# A nanobody against a DUF2283 domain-containing protein, mutation by mutation

A histidine, the only one in the target sequence, sat on a β-strand in a site that mixed aliphatic and charged side chains. The target was a DUF2283 domain-containing protein, and the binder was a 123-residue nanobody. All structures and outcomes here came from computer prediction, and none was measured at the bench.

Target sequence: MVVFMKIEYSQDADVLIIRLRDDEVVDSVDLGEGVIAHLNEKGEVVEIEILDASKSVDFRELVLRIPSGVVA

Starting nanobody: QVQLQESGGGLVQAGGSLRLSCAASGQTLHDYNMGWFRQAPGKEREFVALIRGRTGYTYYADSVQGRFTISRDNAETTVYLQMNSLKPEDTAVYYCAAYGGSGYFSPDNKDYWGQGTQVTVSS

A model of the two together, with the target as the first chain:
Amino acid sequence: MVVFMKIEYSQDADVLIIRLRDDEVVDSVDLGEGVIAHLNEKGEVVEIEILDASKSVDFRELVLRIPSGVVA
Amino acid sequence: QVQLQESGGGLVQAGGSLRLSCAASGQTLHDYNMGWFRQAPGKEREFVALIRGRTGYTYYADSVQGRFTISRDNAETTVYLQMNSLKPEDTAVYYCAAYGGSGYFSPDNKDYWGQGTQVTVSS
Repeated sequence: MVVFMKIEYSQDADVLIIRLRDDEVVDSVDLGEGVIAHLNEKGEVVEIEILDASKSVDFRELVLRIPSGVVA
Repeated sequence: QVQLQESGGGLVQAGGSLRLSCAASGQTLHDYNMGWFRQAPGKEREFVALIRGRTGYTYYADSVQGRFTISRDNAETTVYLQMNSLKPEDTAVYYCAAYGGSGYFSPDNKDYWGQGTQVTVSS
């Protein structure tokens, strides 16, 4: 089974990875403030990487809101 | 299952240069970020530089920008850190890492770290 979305935090490296697609990365764009977007051949975002994540992301709570009808 | 081994550390005078190497063995790291981190005594480990897979995208911490260069051989089994204009503040244990795993070919989304190599910059 293929996981289409993963959120992974490396505590040792303090890096947050948000993987949106199972595809090959061929390009990258620096979004600033330690945020890097990794793109496939079509220019779609495969992965977002956040460096020094504990300094820019509030980890106190993860809230996921999935609108009615998206999973149906 | 990936083993990383650092080499090239040592004692160097301020203003000098060192080149660190990190050899990977065991398997392919296609989508992993390969990078260098360092830890001085009594301080938290900090990011230094990364190079992404086959794209060759590089990114550096502000403290080393313009002085350090990360690179990788064509076989993607060895990552280098060229350190120029070294300062006493660069003194630390330097760790090589493969992190941010791809997941395409393996369910193992584990970060891999070397044992570290000591860099000491004397004034």

Numbering runs sequentially along each chain rather than following an antibody scheme. Every mutation was made in the binder.

## Round 1: G101E

The starting design had no reliable placement on the target, so G101 in CDR3 had no assignable contacts. With glutamate there, predicted affinity fell. The complex remained unsettled and offered no structural explanation, and the starting design was kept.

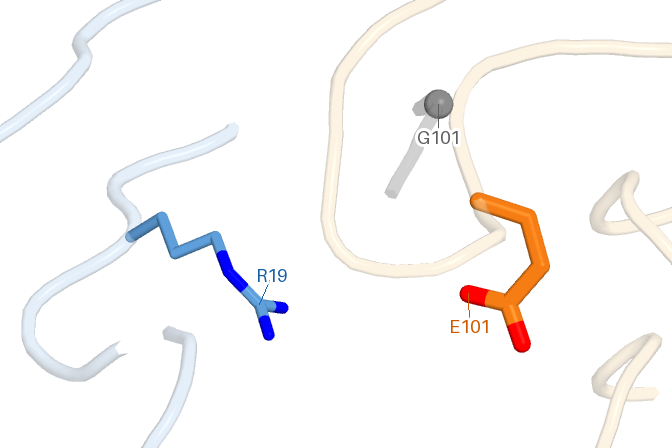
G101E near target R19, with the old side chain gray, the new one orange and target residues blue, as in all close-ups. These views use one predicted model apiece and draw its polar contacts as dashes; the text counts only contacts that most of the models share.

## Round 2: N33R

N33 in CDR1, likewise without defined partners, became arginine. Predicted affinity rose, making this the best design so far. The nanobody now adopted a credible pose, with R33 forming salt bridges to target E47 and E49. A long cationic side chain plausibly anchored the loop on this acidic pair.

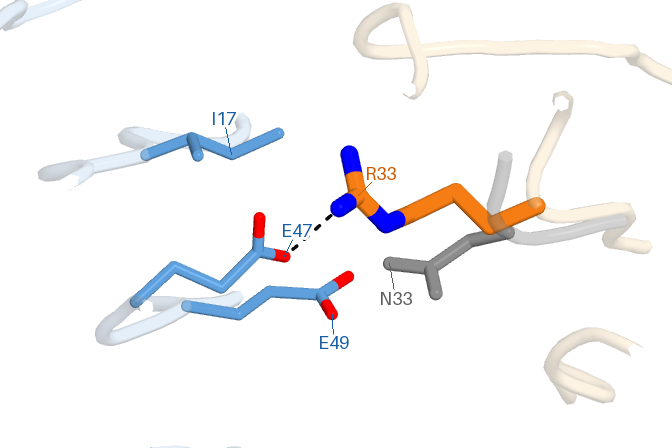
N33R with target I17, E47 and E49.

## Round 3: R52T

R52 in CDR2 lay against target V25 and formed a salt bridge with target E47, though it also sat near the like charge of target R19. Threonine in its place was predicted to be harmful. No convincing pose remained, suggesting that the arginine's contacts outweighed any repulsion. R52 stayed.

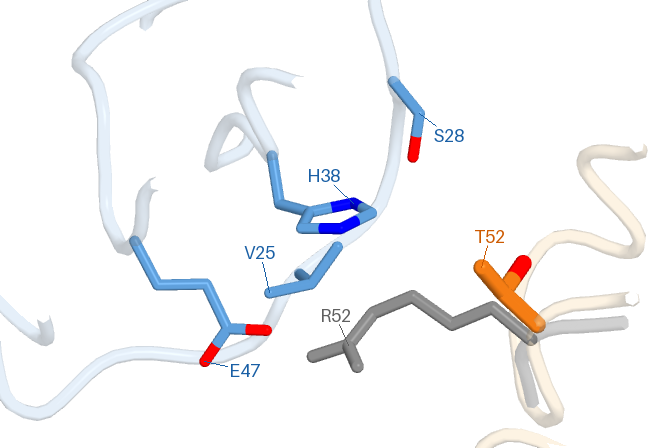
R52T with target V25, S28, H38 and E47.

## Round 4: G100Y

G100 in CDR3, which only grazed target E8 and I17, became tyrosine. Predicted affinity decreased, and the glycine was retained. The new ring did rest against target E8, so the contacts did not explain the loss. The loop may have needed glycine's flexibility.

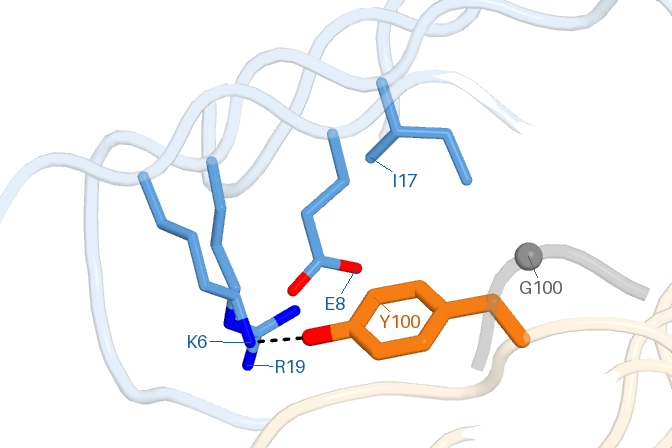
G100Y with target K6, E8, I17 and R19.

## Round 5: Y57I and Y99N

Y57 in CDR2, which leaned on target S28 and I36, became isoleucine. Y99 in CDR3, which covered target A13 and V15 and hydrogen-bonded to target E49, became asparagine. Predicted affinity fell sharply, and both mutations were dropped. The binder could no longer be placed reliably, perhaps for lack of aromatic surface, but this round could not apportion the blame.

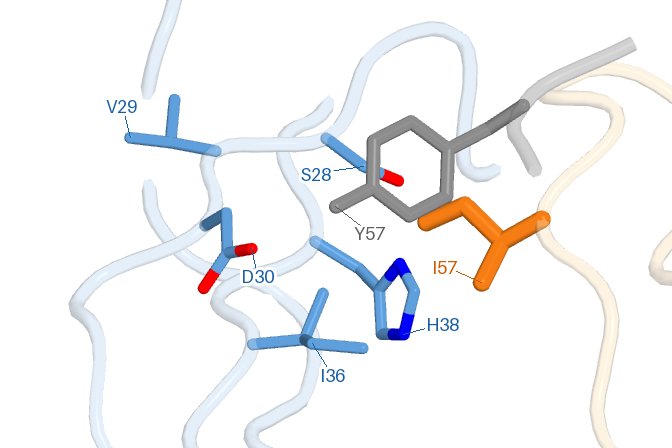
Y57I with target S28, V29, D30, I36 and H38.

## Round 6: T55M and G101A

T55 in CDR2, which touched target V26, became methionine, while G101, without a steady partner, became alanine. Predicted affinity increased, and both were carried forward.

M55 lay across target V26 and D27 and made a main-chain hydrogen bond with that valine. Binder R54 gained main-chain bonds to target V25 and V26, whereas A101 merely brushed target E8. Strand-like pairing of CDR2 with the target seemed the likeliest benefit, although neither mutation was tested alone.

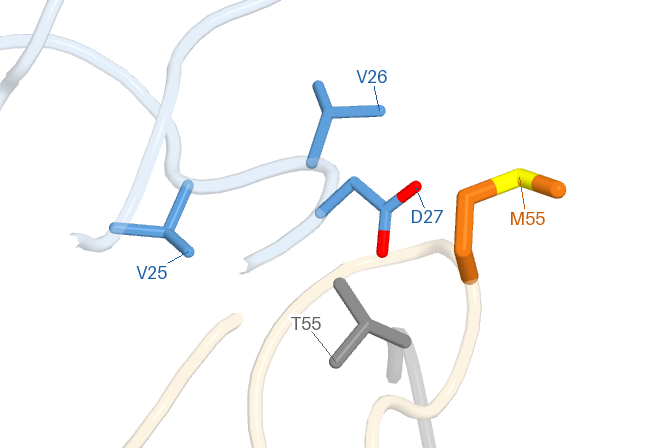
T55M with target V25, V26 and D27.

## Round 7: R52L and G100P

Leucine replaced R52, which now contacted target H38 as well as V25 and E47, and proline replaced G100, which skimmed target S10 and I17. The pair was predicted to be very harmful and was discarded. The complex lost its defined arrangement. Either the missing salt bridge or a constrained CDR3 backbone could have been responsible.

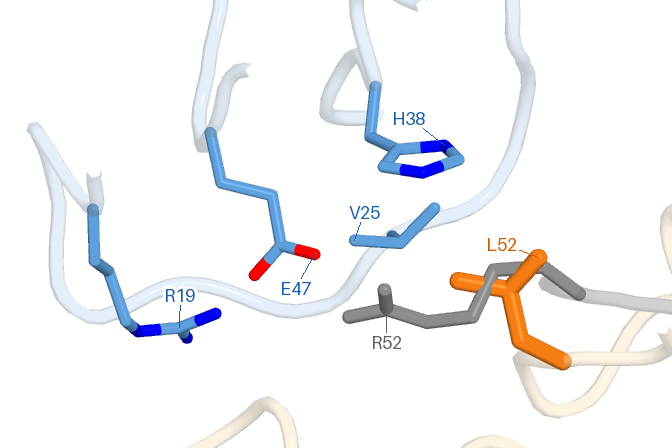
R52L with target R19, V25, H38 and E47.

## Round 8: D111H

D111 in CDR3 hydrogen-bonded to target S10 and sat near another carboxylate, target D12. Histidine left predicted affinity about the same, so the aspartate stayed. H111 hydrogen-bonded to both of those residues and touched target A13, while binder Y59 and W113 each gained a hydrogen bond. These extra contacts brought no evident benefit.

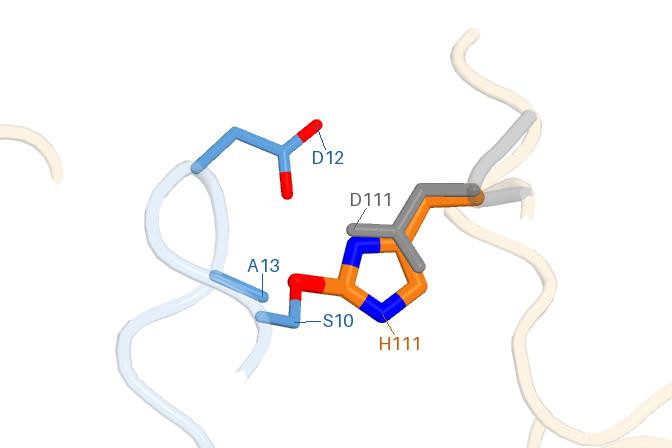
D111H with target S10, D12 and A13.

## Round 9: R52H

R52, still against target V25 and H38 and paired with target E47, became histidine. Predicted affinity fell steeply, and the mutation was rejected.

H52 preserved the packing but offered target E47 a hydrogen bond in place of a salt bridge. Binder R54 and M55 also lost their main-chain bonds to target V26. Arginine's charge and reach probably served both to engage the glutamate and to hold CDR2 in register.

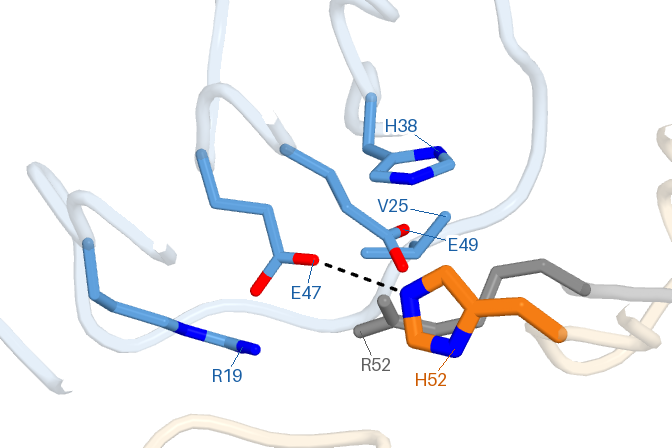
R52H with target R19, V25, H38, E47 and E49.

## Round 10: Y59S and G103Q

Y59 in CDR2, spread over target D30, I36 and L51, became serine. G103 in CDR3, in faint contact with target R19, became glutamine. Predicted affinity decreased greatly, and neither was kept. S59 scarcely reached target I36 and L51, and Q103 found no lasting partner. Uncovering the hydrophobic patch was a likely cost, though the glutamine may have contributed.

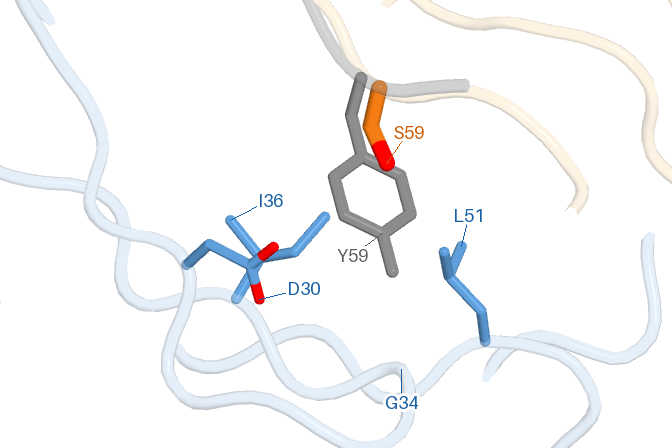
Y59S with target D30, G34, I36 and L51.

## Round 11: Y99P

Y99, which rested on target A13, V15 and E49 and hydrogen-bonded to that glutamate, became proline. This was predicted to be severely harmful, and the tyrosine remained. No dependable pose emerged. Proline both removed the ring and restricted the backbone, and either could have disrupted CDR3.

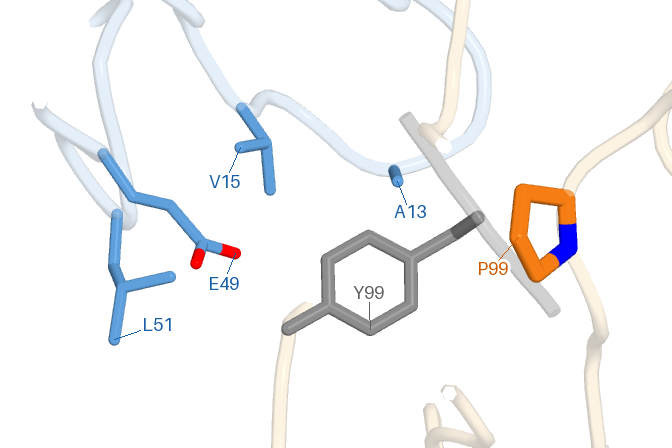
Y99P with target A13, V15, E49 and L51.

## Round 12: Y57A

Y57 was trimmed to alanine, removing the ring that lay on target S28 and I36. Predicted affinity fell by a wide margin, so Y57 was retained.

A57 hardly met target D27 and S28. Binder R54 lost its main-chain bonds, binder L50 left target L51, and a salt bridge appeared between binder E44 and target K55. Such scattered changes suggested that the tyrosine helped set the orientation of the whole nanobody.

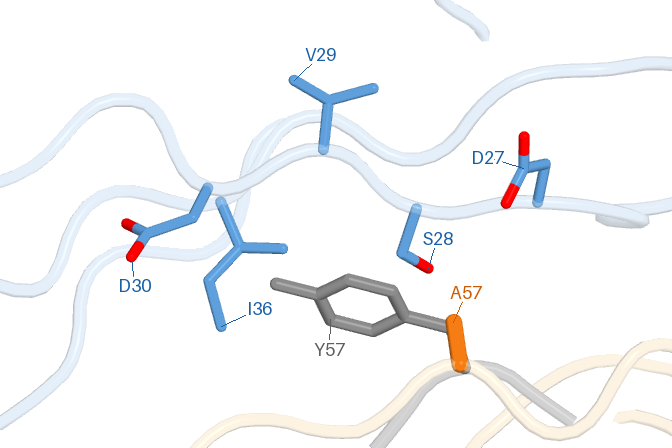
Y57A with target D27, S28, V29, D30 and I36.

## Round 13: R33N

R33 was returned to asparagine. The arginine had bridged target E47 and E49, touched target I17 and sat near target R19. The reversal was predicted to be harmless but no improvement, so R33 stayed. N33 managed a hydrogen bond to target E49. Arginine had helped in round 2, but the contacts gained in round 6 may have made it dispensable.

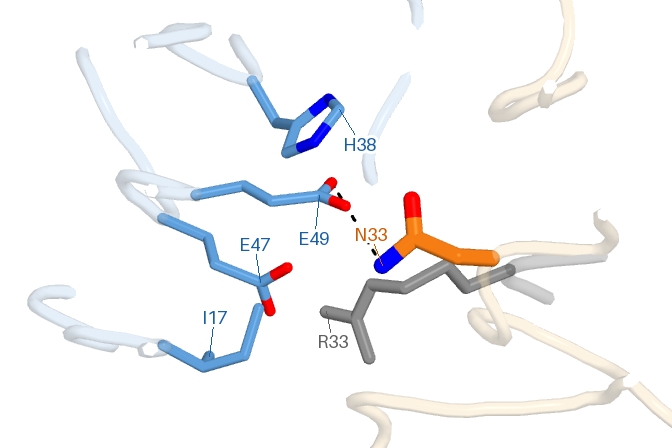
R33N with target I17, H38, E47 and E49.

## Round 14: S102Y

S102 in CDR3, hydrogen-bonded to target E8, became tyrosine. Predicted affinity held roughly level, and the serine was kept. Y102 made no persistent contact, implying that the hydrogen bond was worth little at this stage and that the ring could be accommodated.

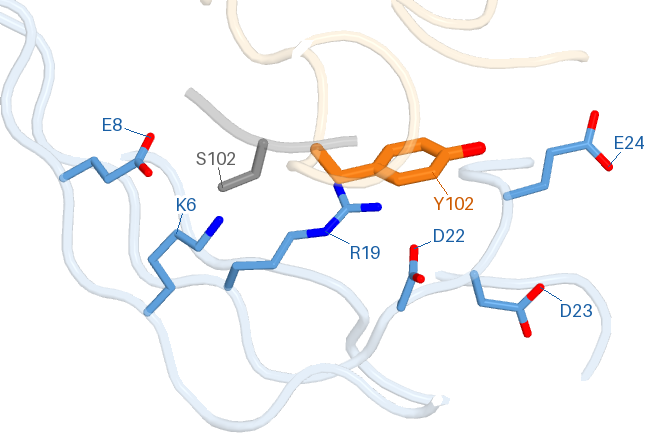
S102Y with target K6, E8, R19, D22, D23 and E24.

## Round 15: D111L

Leucine replaced D111, the hydrogen-bond partner of target S10 and neighbor of target D12. Predicted affinity was essentially unchanged, and the best design so far stood. L111 lightly touched target S10, D12 and A13. Binder W113 gained a hydrogen bond to target D12, while binder Y99 lost its packing against target A13 and V15. With aspartate, histidine and leucine faring alike, position 111 appeared permissive.

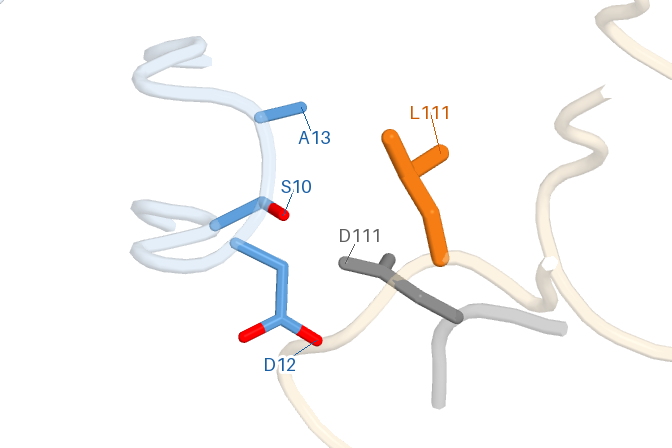
D111L with target S10, D12 and A13.

## Round 16: L50F

L50 in CDR2, which contacted target L51, became phenylalanine. Predicted affinity rose, and the mutation joined the best design so far.

F50 lay against target I36, H38 and E49, where its broad ring probably filled the space over the strands better than leucine had. Other contacts shifted too and may have shared in the gain. Binder D31 formed a salt bridge with target R19, and binder S102 hydrogen-bonded to target R19 and E47, although binder R54 lost its main-chain bond to target V25.

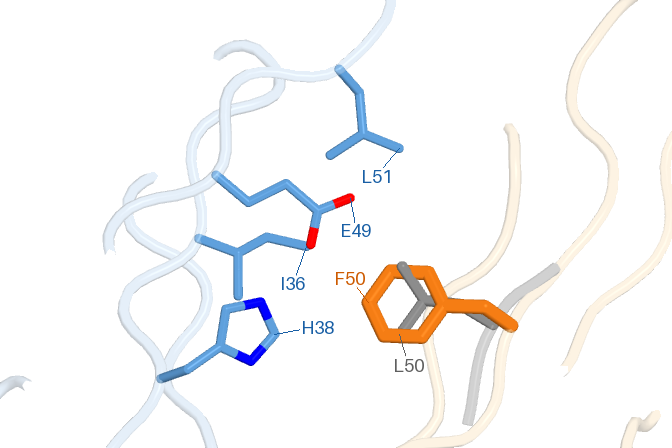
L50F with target I36, H38, E49 and L51.

## Round 17: R52T and R54G

R52, engaged with target V25, H38 and E47, became threonine. R54, which formed salt bridges with target E24 and E41 and a main-chain bond with target V26, became glycine. Predicted affinity decreased sharply, and both arginines were kept. The variant had no trustworthy pose, plausibly because CDR2 had lost its charge pairing. R52T alone had abolished the pose earlier, so the role of R54 remained unresolved.

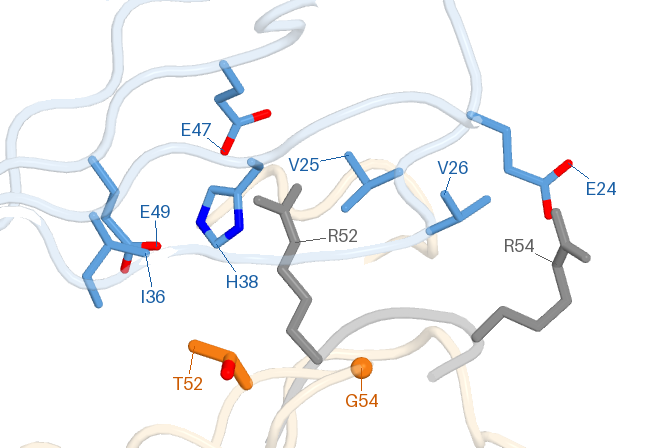
R52T and R54G with target E24, V25, V26, I36, H38, E47 and E49.

## Round 18: F50I and Y99Q

Isoleucine replaced F50, which covered target I36, H38 and E49, and glutamine replaced Y99, which covered target A13 and V15. The combination was predicted to be highly harmful and was set aside. I50 had no stable contact, Q99 only grazed target S10 and A13, and binder R33 lost its salt bridge to target E47. The smaller side chains probably left the interface underfilled, though their effects could not be separated.

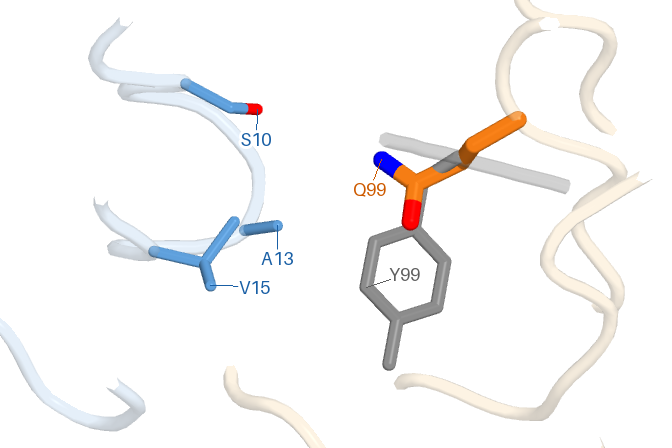
Y99Q with target S10, A13 and V15.

## Round 19: Y99F and S102E

Y99, still on target A13 and V15, became phenylalanine. S102, which hydrogen-bonded to target R19 and E47 and through its backbone to target K6, became glutamate. Predicted affinity fell heavily, and neither mutation was adopted.

F99 held only target A13, E102 barely reached target R19, and binder D31 lost its salt bridge and approached the like charge of target E24. An added carboxylate near acidic target residues may have displaced the loops, but loss of the tyrosine hydroxyl could also have mattered.

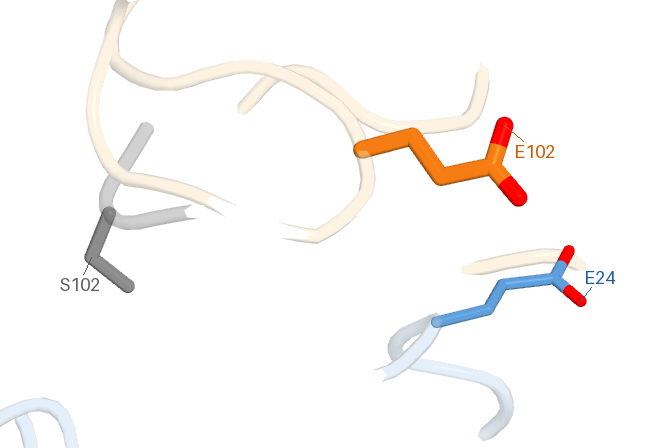
S102E near target E24, with the old binder laid onto the new pose.

## The final design

The best design overall came from round 16. It carried N33R, L50F, T55M and G101A, with a confidently modelled interface and far higher predicted affinity than the start.

Final nanobody: QVQLQESGGGLVQAGGSLRLSCAASGQTLHDYRMGWFRQAPGKEREFVAFIRGRMGYTYYADSVQGRFTISRDNAETTVYLQMNSLKPEDTAVYYCAAYGASGYFSPDNKDYWGQGTQVTVSS

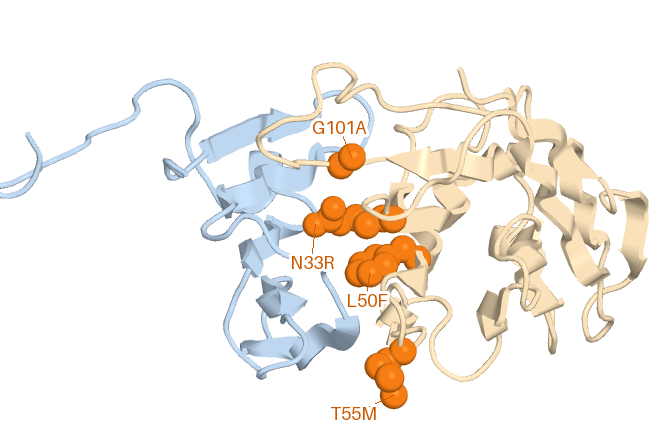
The final complex, with the target pale blue, the binder pale orange and side chains that differ from the start as orange spheres.

## What this target wants from a binder

The predictions favored positive charge facing target E47 and E49. Binder R52 was the clearest case, since neither threonine nor histidine could replace it. Binder R33 helped establish the pose, although asparagine later served about as well.

They also favored aromatic side chains over the target's hydrophobic patches: binder F50, Y57 and Y59 around target I36, H38 and L51, and binder Y99 by target A13 and V15. Along target V26, the preferred designs paired backbones through binder R54 and M55. Support for R54, M55 and Y59 came only from contacts and double mutations.

Binder position 111 tolerated varied chemistry without gain. Elsewhere, the predictions argued against shrinking the interface aromatics, putting tyrosine at position 100, or introducing proline at 99 or 100 or glutamate at 101 or 102, though G100P and S102E were never tested alone.